The target is a metal-binding protein from Phenylobacterium, and the sequence used here may be just one domain of it. The binding site is a stretch of strands and neighbouring loops, with hydrophobic side chains set among arginines.

Target sequence: MKDLSRRDAIWALVIAGLAPARALAESPFTVYRTAGCQCCQAWVSQMESAGYRPRTVIVDDLADVRLRYKIPADLAACHTAVIHGYVVEGHVPAEDVKALLRQRPQAIGIAVPGMPAGAPGMEQADGSREAFITLLLLDGGRRRIFARH

Starting design, a helical minibinder of 65 residues: PPPFSFSDYEEEMYIMAKYVDEEDVEEEADEFYEEYKENGLTGMSRKEFKKEFKEFYKEMRKKRQ

This is the structural model for those sequences.
């Protein structure tokens, strides 16, 4: 006789129901950058200090990543991050990432254009900073102000 | 306190002129008007404020040519 297995039928049903849901439950914090980007490293370190655990992915060219995530070319930065389905492009302050994830707006993500003095990873030795803006990125290449600094 | 001047928004206007399309500036003008009111300023209605704000945006955008 056999054996065993009323449990085998139960296992088959449970396995089929659980695997897809578990794989979708975790949204990684992924940072795409090129090798040797020092300001990217500094920004990643500040995200780590704020309690995030970014996973770095080294790529040869960020252009394909930006195209895939619909980041406008005029906002292209030295690194592209993705967290909870949002794009975070450039030297975005951790508090803006936190506000983004709290507010959950209907948007592609947020971006800081350029490399403003005093933005995260762009701190100046003399403590100087310039005002800068985090933009909210909308569908169709549209942008609004997300935060002013 | 010094009187209100749109030049107080020059840095924001520079960024908006560079990255934000005119259609979206309409909504930004509403947000800046709410700040104007919250600061206790009374010299312009919403309509007047938004008109002047958008004209400043257009002027900054032309200078970028």
């Amino acid at each position: 006789m056999k054996d065993l297995s009323r449990r085998d039928a139960i296992w088959a049903l449970v396995i089929a129901g659980l695997a897809p849901a578990r794989a979708l439950a975790e949204s990684p914090f992924t940072v795409y950058r090129t090798a040797g980007c020092q300001c990217c490293q500094a920004w990643v370190s500040q995200m780590e200090s704020a309690g995030y655990r970014p996973r770095t992915v080294i790529v040869d060219d960020l252009a394909d990543v930006r195209l895939r995530y619909k980041i406008p070319a005029d906002l292209a930065a030295c690194h592209t991050a993705v967290i909870h389905g949002y794009v975070v492009e450039g030297h975005v302050p951790a508090e803006d990432v936190k506000a983004l994830l709290r507010q959950r707006p209907q948007a592609i993500g947020i971006a800081v254009p350029g490399m403003p003095a005093g933005a995260p990873g762009m701190e100046q030795a003399d403590g100087s900073r310039e005002a800068f803006i985090t933009l909210l990125l909308l569908d169709g290449g549209r942008r609004r102000i997300f935060a002013r600094h | 306190p010094p009187p209100f001047s749109f030049s107080d928004y020059e840095e924001e206007m520079y960024i908006m002129a560079k990255y934000v399309d005119e259609e979206d500036v309409e909504e930004e003008a509403d947000e800046f008007y709410e700040e104007y009111k919250e600061n206790g300023l009374t010299g312009m209605s919403r309509k007047e404020f938004k008109k002047e704000f958008k004209e400043f945006y257009k002027e900054m955008r032309k200078k970028r040519q």

All structures and outcomes here are computed predictions, and none comes from an experiment. At the start, the binder's first helix lies against the target's Leu75, Pro113, Ile133, Leu135 and Ile145, while its acidic second helix faces Arg142, Arg144 and Arg148. Every target residue discussed is numbered 74 or higher, so lower numbers always belong to the binder. Each trial is made from the best design so far and compared with it.

What happens when D24E lengthens an acidic side chain in the second helix? The predicted effect is negative, and the starting design is kept. Asp24 rests against the target's Arg142 and Arg144 and forms a salt bridge with Arg142. With glutamate, the binder cannot be placed reliably. The charge is unchanged, so reach or local geometry may matter here.

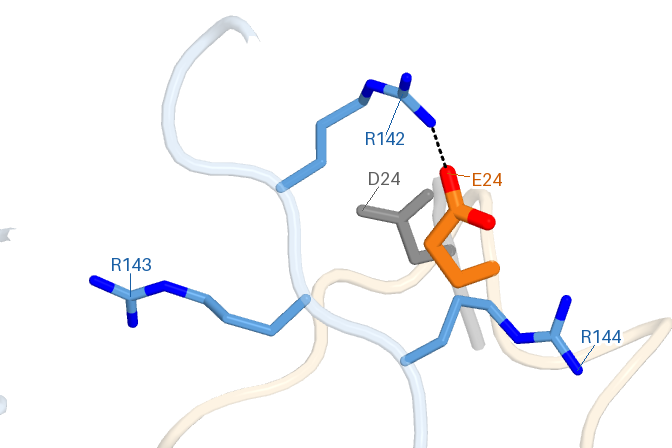
D24E beside the target's Arg142, Arg143 and Arg144, with the old side chain gray, the new one orange and target residues blue. The close-ups each come from a single predicted structure, whose polar contacts are dashed; some don't hold up in repeat predictions, and the text doesn't count them.

How does the design respond to E12H, in the first helix? The swap is predicted to improve binding and is carried forward. Glu12 touches the target's Ile133 and forms a salt bridge with Arg148. Histidine gives up the bridge but stays against both residues, reaches Ala131, and hydrogen bonds to the backbone of Phe132 and His149. A ring that both packs and makes hydrogen bonds seems to suit this spot better than a charge. Elsewhere, the binder's Glu23 gains a salt bridge with Arg142.

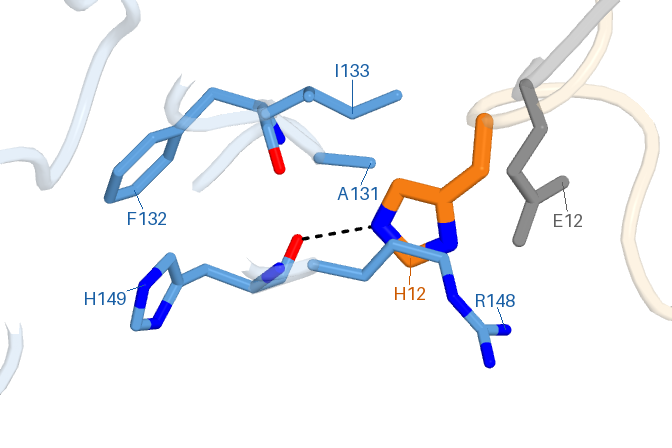
E12H among the target's Ala131, Phe132, Ile133, Arg148 and His149.

What does E27I do in the second helix? Its predicted effect is positive, and it joins His12 in the best design so far. Glu27 forms a salt bridge with the target's Arg144, whereas isoleucine simply leans against it. Arginine has a hydrocarbon stem, and covering it may be worth more than an exposed charge pair. The binder's Asp8 also gains a salt bridge with Arg129 and contact with Ala131, which could contribute.

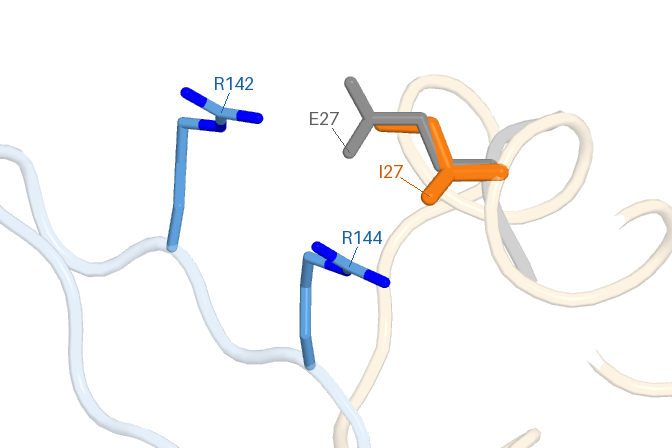
E27I with the target's Arg142 and Arg144.

How does I15T/I27V fare, with a swap in each of the first two helices? The pair is predicted to impair binding and is dropped. Ile15 lies against the target's Phe132 and Ile133, but the smaller, more polar threonine reaches only Ile133. Val27 still meets Arg144, while Asp8 loses its hold on Arg129 and Ala131. Poorer hydrophobic packing at position 15 is a plausible cause, though this trial cannot separate the swaps.

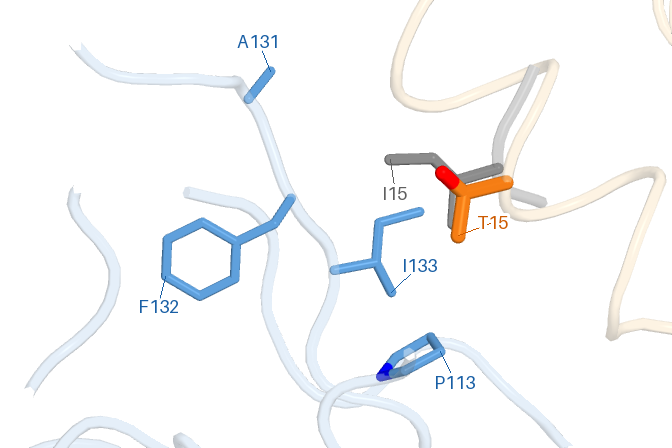
I15T near the target's Pro113, Ala131, Phe132 and Ile133.

What follows from E23I, early in the second helix? The predicted effect is strongly negative, so Glu23 stays. Its salt bridge with the target's Arg142 disappears, and isoleucine finds no lasting contact. The binder's Asp24 also loses its bridge to Arg142, Ile27 leaves Arg144, and Glu28 loses a hydrogen bond to the backbone of Ile145. This acid may help seat the whole helix against the arginines.

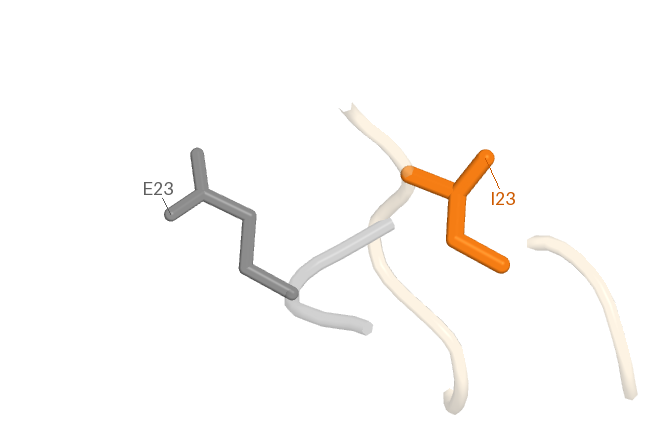
E23I, with the old binder laid onto the new pose and no target residue close enough to draw.

Does K58R, in the third helix, change anything? It is predicted to be neutral and is not taken up here. Neither lysine nor arginine makes a persistent contact with the target, and the positive charge is conserved, which fits the unchanged outcome.

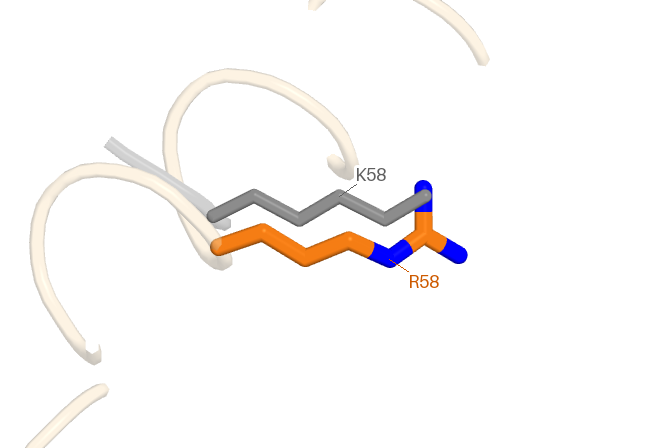
K58R, with no target residue near enough to be drawn.

What is the effect of I15V, which trims one carbon from a side chain in the first helix? It is predicted to impair binding severely and is discarded. Like threonine, valine keeps contact with the target's Ile133 but misses Phe132. The binder's His12 also loses its hydrogen bond to the Phe132 backbone. Since valine is still hydrophobic, isoleucine's length appears to matter as well as its chemistry.

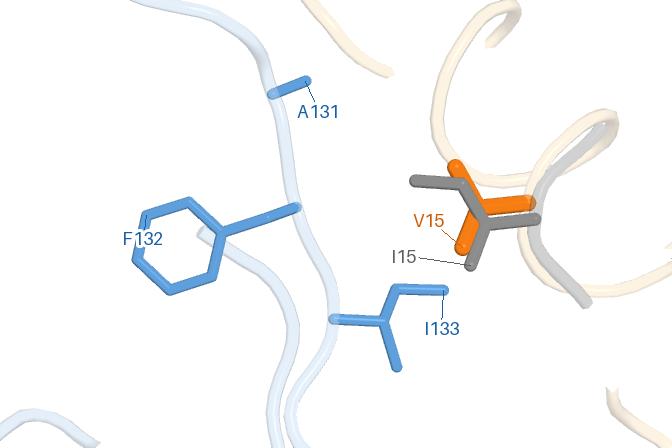
I15V beside the target's Ala131, Phe132 and Ile133.

What comes of a larger ring in the first helix, Y19W? The swap is predicted to be deleterious, and tyrosine remains. Tyr19 nestles against the target's Leu75, Pro113 and Leu135 and makes a backbone hydrogen bond to Arg143. Tryptophan keeps that packing and adds Asp74, but the hydrogen bond goes. So do the Asp8 salt bridge and the bond from His12 to Phe132, suggesting that the extra bulk disturbs how the helix sits.

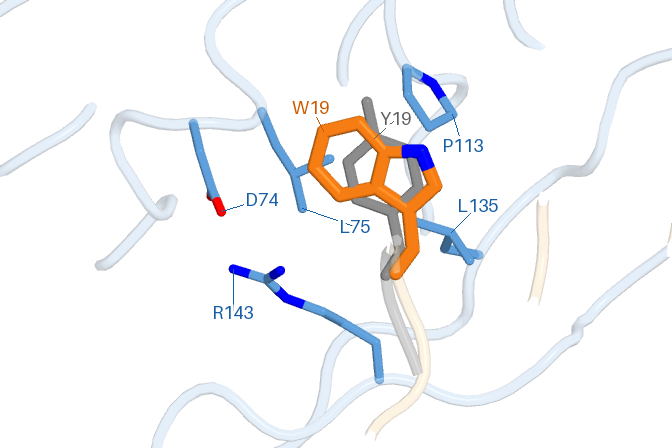
Y19W among the target's Asp74, Leu75, Pro113, Leu135 and Arg143.

How does the binder take E11I/D24P? The predicted effect is sharply negative, and neither swap is kept. Beforehand, Glu11 touches the target's Ala131 and Asp24 forms a salt bridge with Arg142. Afterwards, no trustworthy bound arrangement emerges. Proline removes the charge and could distort the second helix, but the blame cannot be assigned to either swap alone.

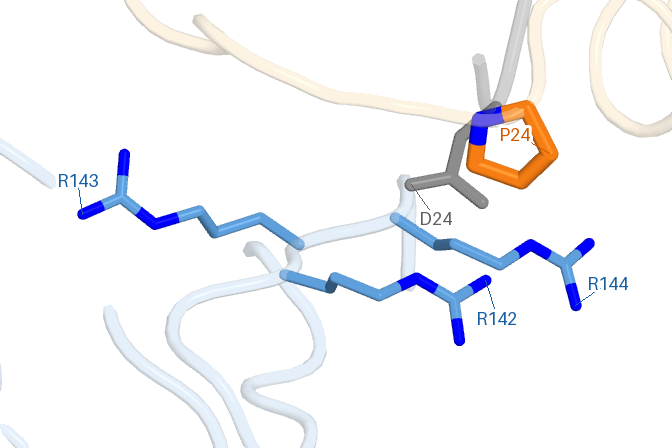
D24P, with the variant laid onto the earlier design's pose, near the target's Arg142, Arg143 and Arg144.

What if E11R reverses a charge in the first helix? This is predicted to be beneficial, and the variant becomes the best design so far. Arginine keeps glutamate's contact with the target's Ala131 and adds a salt bridge with Glu130, probably turning a repulsion into an attraction. The binder's His12 now also rests against Ala131 and Phe132, and Tyr19 reaches Asp74.

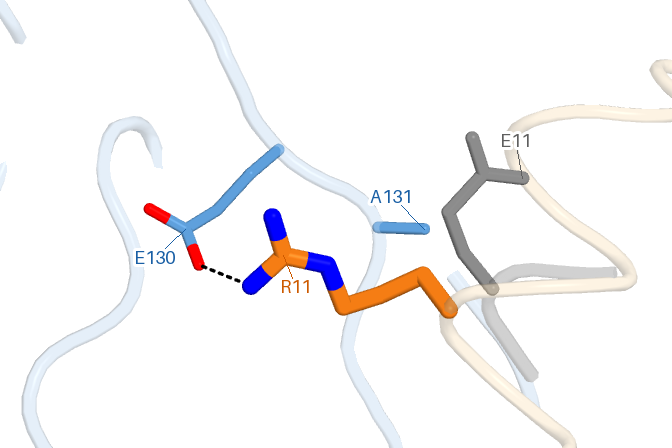
E11R next to the target's Glu130 and Ala131.

What does I27V do on its own? The predicted effect is neutral, so isoleucine is retained. Both side chains lie against the target's Arg144, and the smaller one seems sufficient. This points to threonine as the likelier problem in I15T/I27V, although that pair was tried before Arg11 was present.

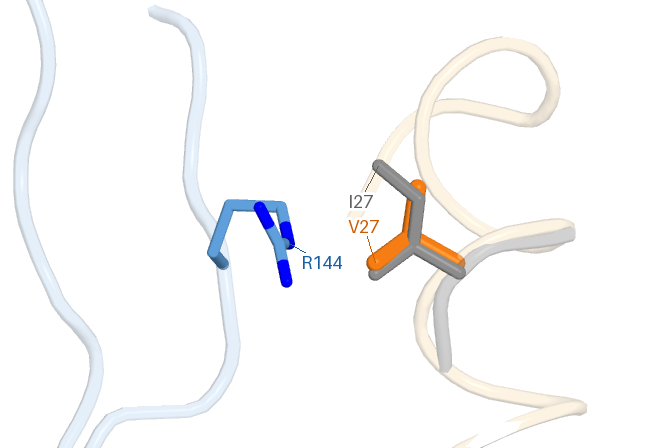
I27V beside the target's Arg144.

How does D24N, which replaces an acid with its amide, compare? It is predicted to impair binding and is set aside. Asparagine still touches the target's Arg144, but trades the salt bridge with Arg142 for a hydrogen bond to the backbone of Arg143. Taken with D24E, this suggests that the position needs both a negative charge and a short side chain.

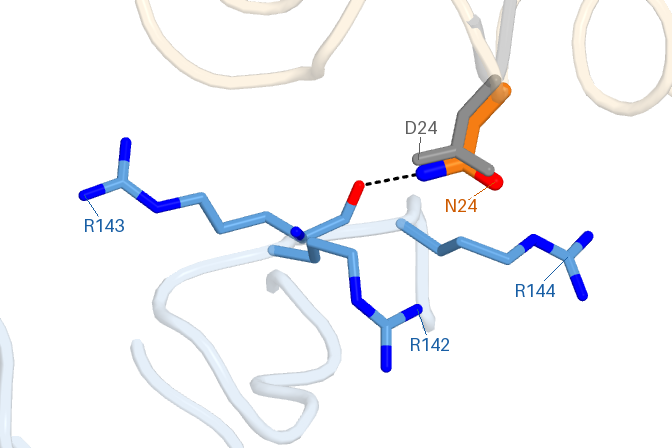
D24N with the target's Arg142, Arg143 and Arg144.

What does E28M bring to the second helix? Its predicted effect is negative, and Glu28 stays. Glutamate forms a salt bridge with the target's Arg144, hydrogen bonds to the backbone of Ile145 and lies against that residue. Methionine preserves only the packing, while the binder's Ile27 and Phe32 slip away from Arg144 and Ile145, respectively. A new bridge from Asp24 to Arg144 apparently does not compensate.

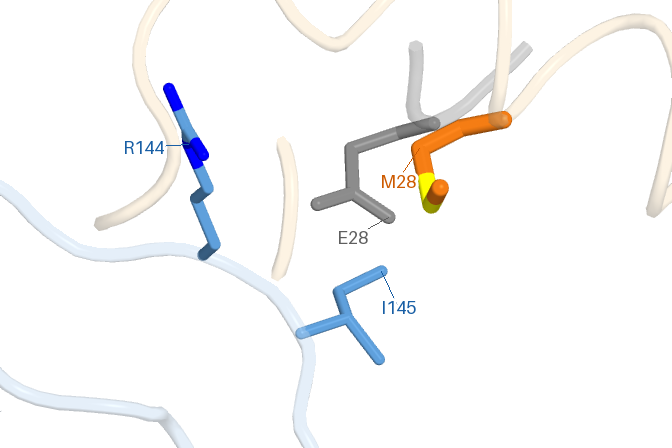
E28M near the target's Arg144 and Ile145.

What happens when M16E puts an acid in the first helix? The swap is predicted to be highly deleterious and is rejected. Met16 rests against the target's Ile145. Glutamate touches Ile133 and Ile145 and gains a salt bridge with Arg148, but the binder shifts, and Tyr19, Ile27 and Phe32 each lose contact with a partner. Placing a charge between isoleucines probably costs more than the bridge returns.

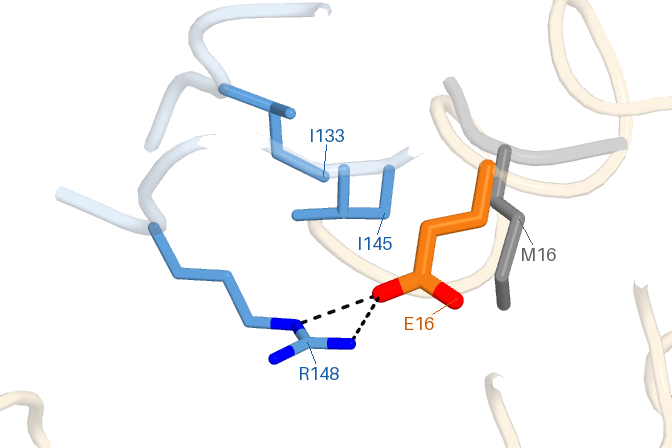
M16E among the target's Ile133, Ile145 and Arg148.

How does a smaller ring, Y19H, perform? It is predicted to leave binding about the same, and tyrosine is kept. Histidine loses the target's Asp74 and Leu75, but still meets Pro113 and Leu135 and hydrogen bonds to Arg143. Those may be the interactions that count most, though new contacts from the binder's Phe4 and Val20 could also offset the loss.

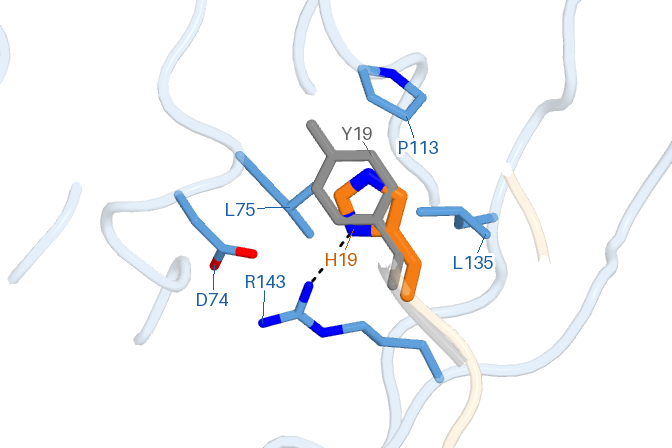
Y19H with the target's Asp74, Leu75, Pro113, Leu135 and Arg143.

And what about Y19I? The predicted effect is strongly negative, so Tyr19 stays again. Where tyrosine spans the target's Asp74, Leu75, Pro113 and Leu135, the isoleucine variant has no dependable placement whose contacts could be compared. Hydrophobicity alone seems insufficient. The swaps at this position together suggest a need for a flat ring smaller than tryptophan's.

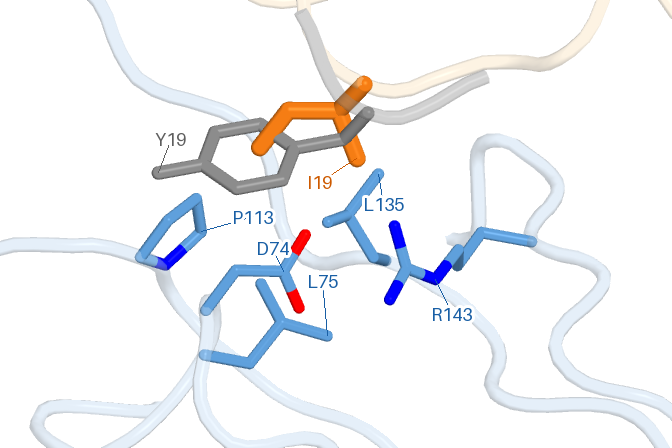
Y19I, with the variant laid onto the earlier design's pose, near the target's Asp74, Leu75, Pro113, Leu135 and Arg143.

What results from E31D/K58R, in the second and third helices? The pair is predicted to improve binding, and both swaps are carried forward. Glu31 only grazes the target's Arg144 and Arg148, aspartate grazes just Arg148, and position 58 remains without a steady partner. Elsewhere, the binder's Met16 gains Ile133 and Val20 gains Ile145, while Glu28 loses its salt bridge and hydrogen bond and Phe32 leaves Ile145. These contacts do not clearly explain the gain. K58R was neutral on an earlier design, which hints at E31D, but that swap is not tested alone.

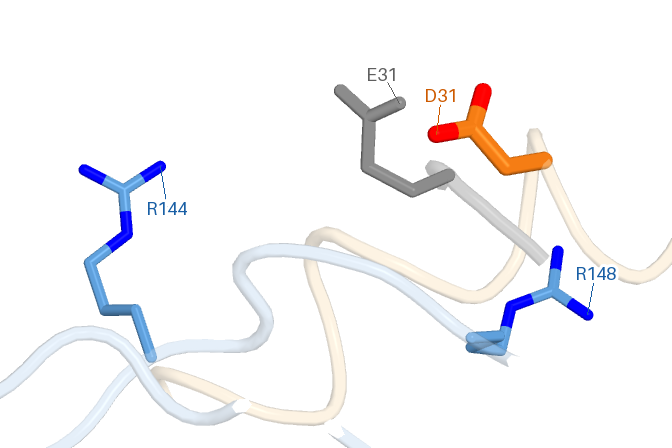
E31D near the target's Arg144 and Arg148.

What does I15Q do in the first helix? It is predicted to impair binding, and isoleucine is retained. Glutamine keeps contact with the target's Phe132 and Ile133 and adds a hydrogen bond to the Ile133 backbone. However, the binder moves, Asp8 loses its bridge to Arg129, Met16 leaves Ile133 and Tyr19 leaves Asp74. Along with the valine and threonine variants, this suggests that the position needs both reach and hydrophobic character.

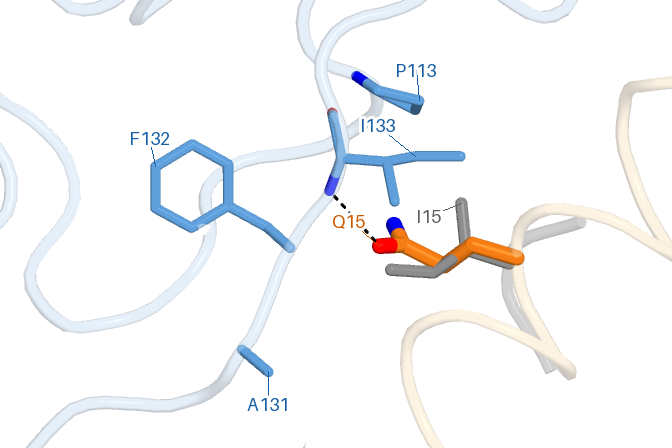
I15Q beside the target's Pro113, Ala131, Phe132 and Ile133.

The best design overall carries E11R/E12H/E27I/E31D/K58R. It is predicted to bind far better than the start, and its interface is modelled with confidence.

Final sequence: PPPFSFSDYERHMYIMAKYVDEEDVEIEADDFYEEYKENGLTGMSRKEFKKEFKEFYREMRKKRQ

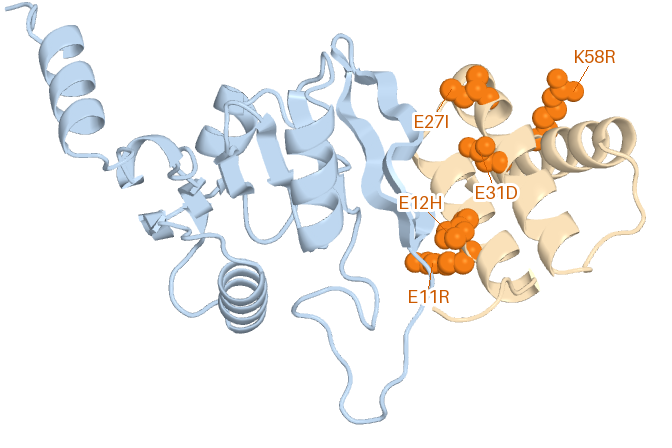
The whole final complex, with the target pale blue, the binder pale orange and side chains that differ from the start as orange spheres.

For this target, the predictions favor a closely fitted first helix. Histidine at binder position 12 bonds to the target's backbone at Phe132 and His149, isoleucine at 15 covers Phe132 and Ile133, and methionine at 16 lies against Ile133 and Ile145. Position 19 suits tyrosine or histidine, set against Pro113 and Leu135. At the edge, Arg11 complements the target's Glu130, and Asp8 pairs with Arg129.

In the second helix, the predictions favor aspartate at 24 for the target's Arg142, with isoleucine or valine at 27 against Arg144. Glutamates at 23 and 28 are worth keeping, although neither holds a salt bridge in the final model. Phe32 and Glu35 meet Arg148, but no swap tests them. The predictions argue against shorter or polar side chains at 15, an acid at 16, tryptophan or isoleucine at 19, lengthening or neutralizing Asp24, and the hydrophobic replacements tried at 23 and 28.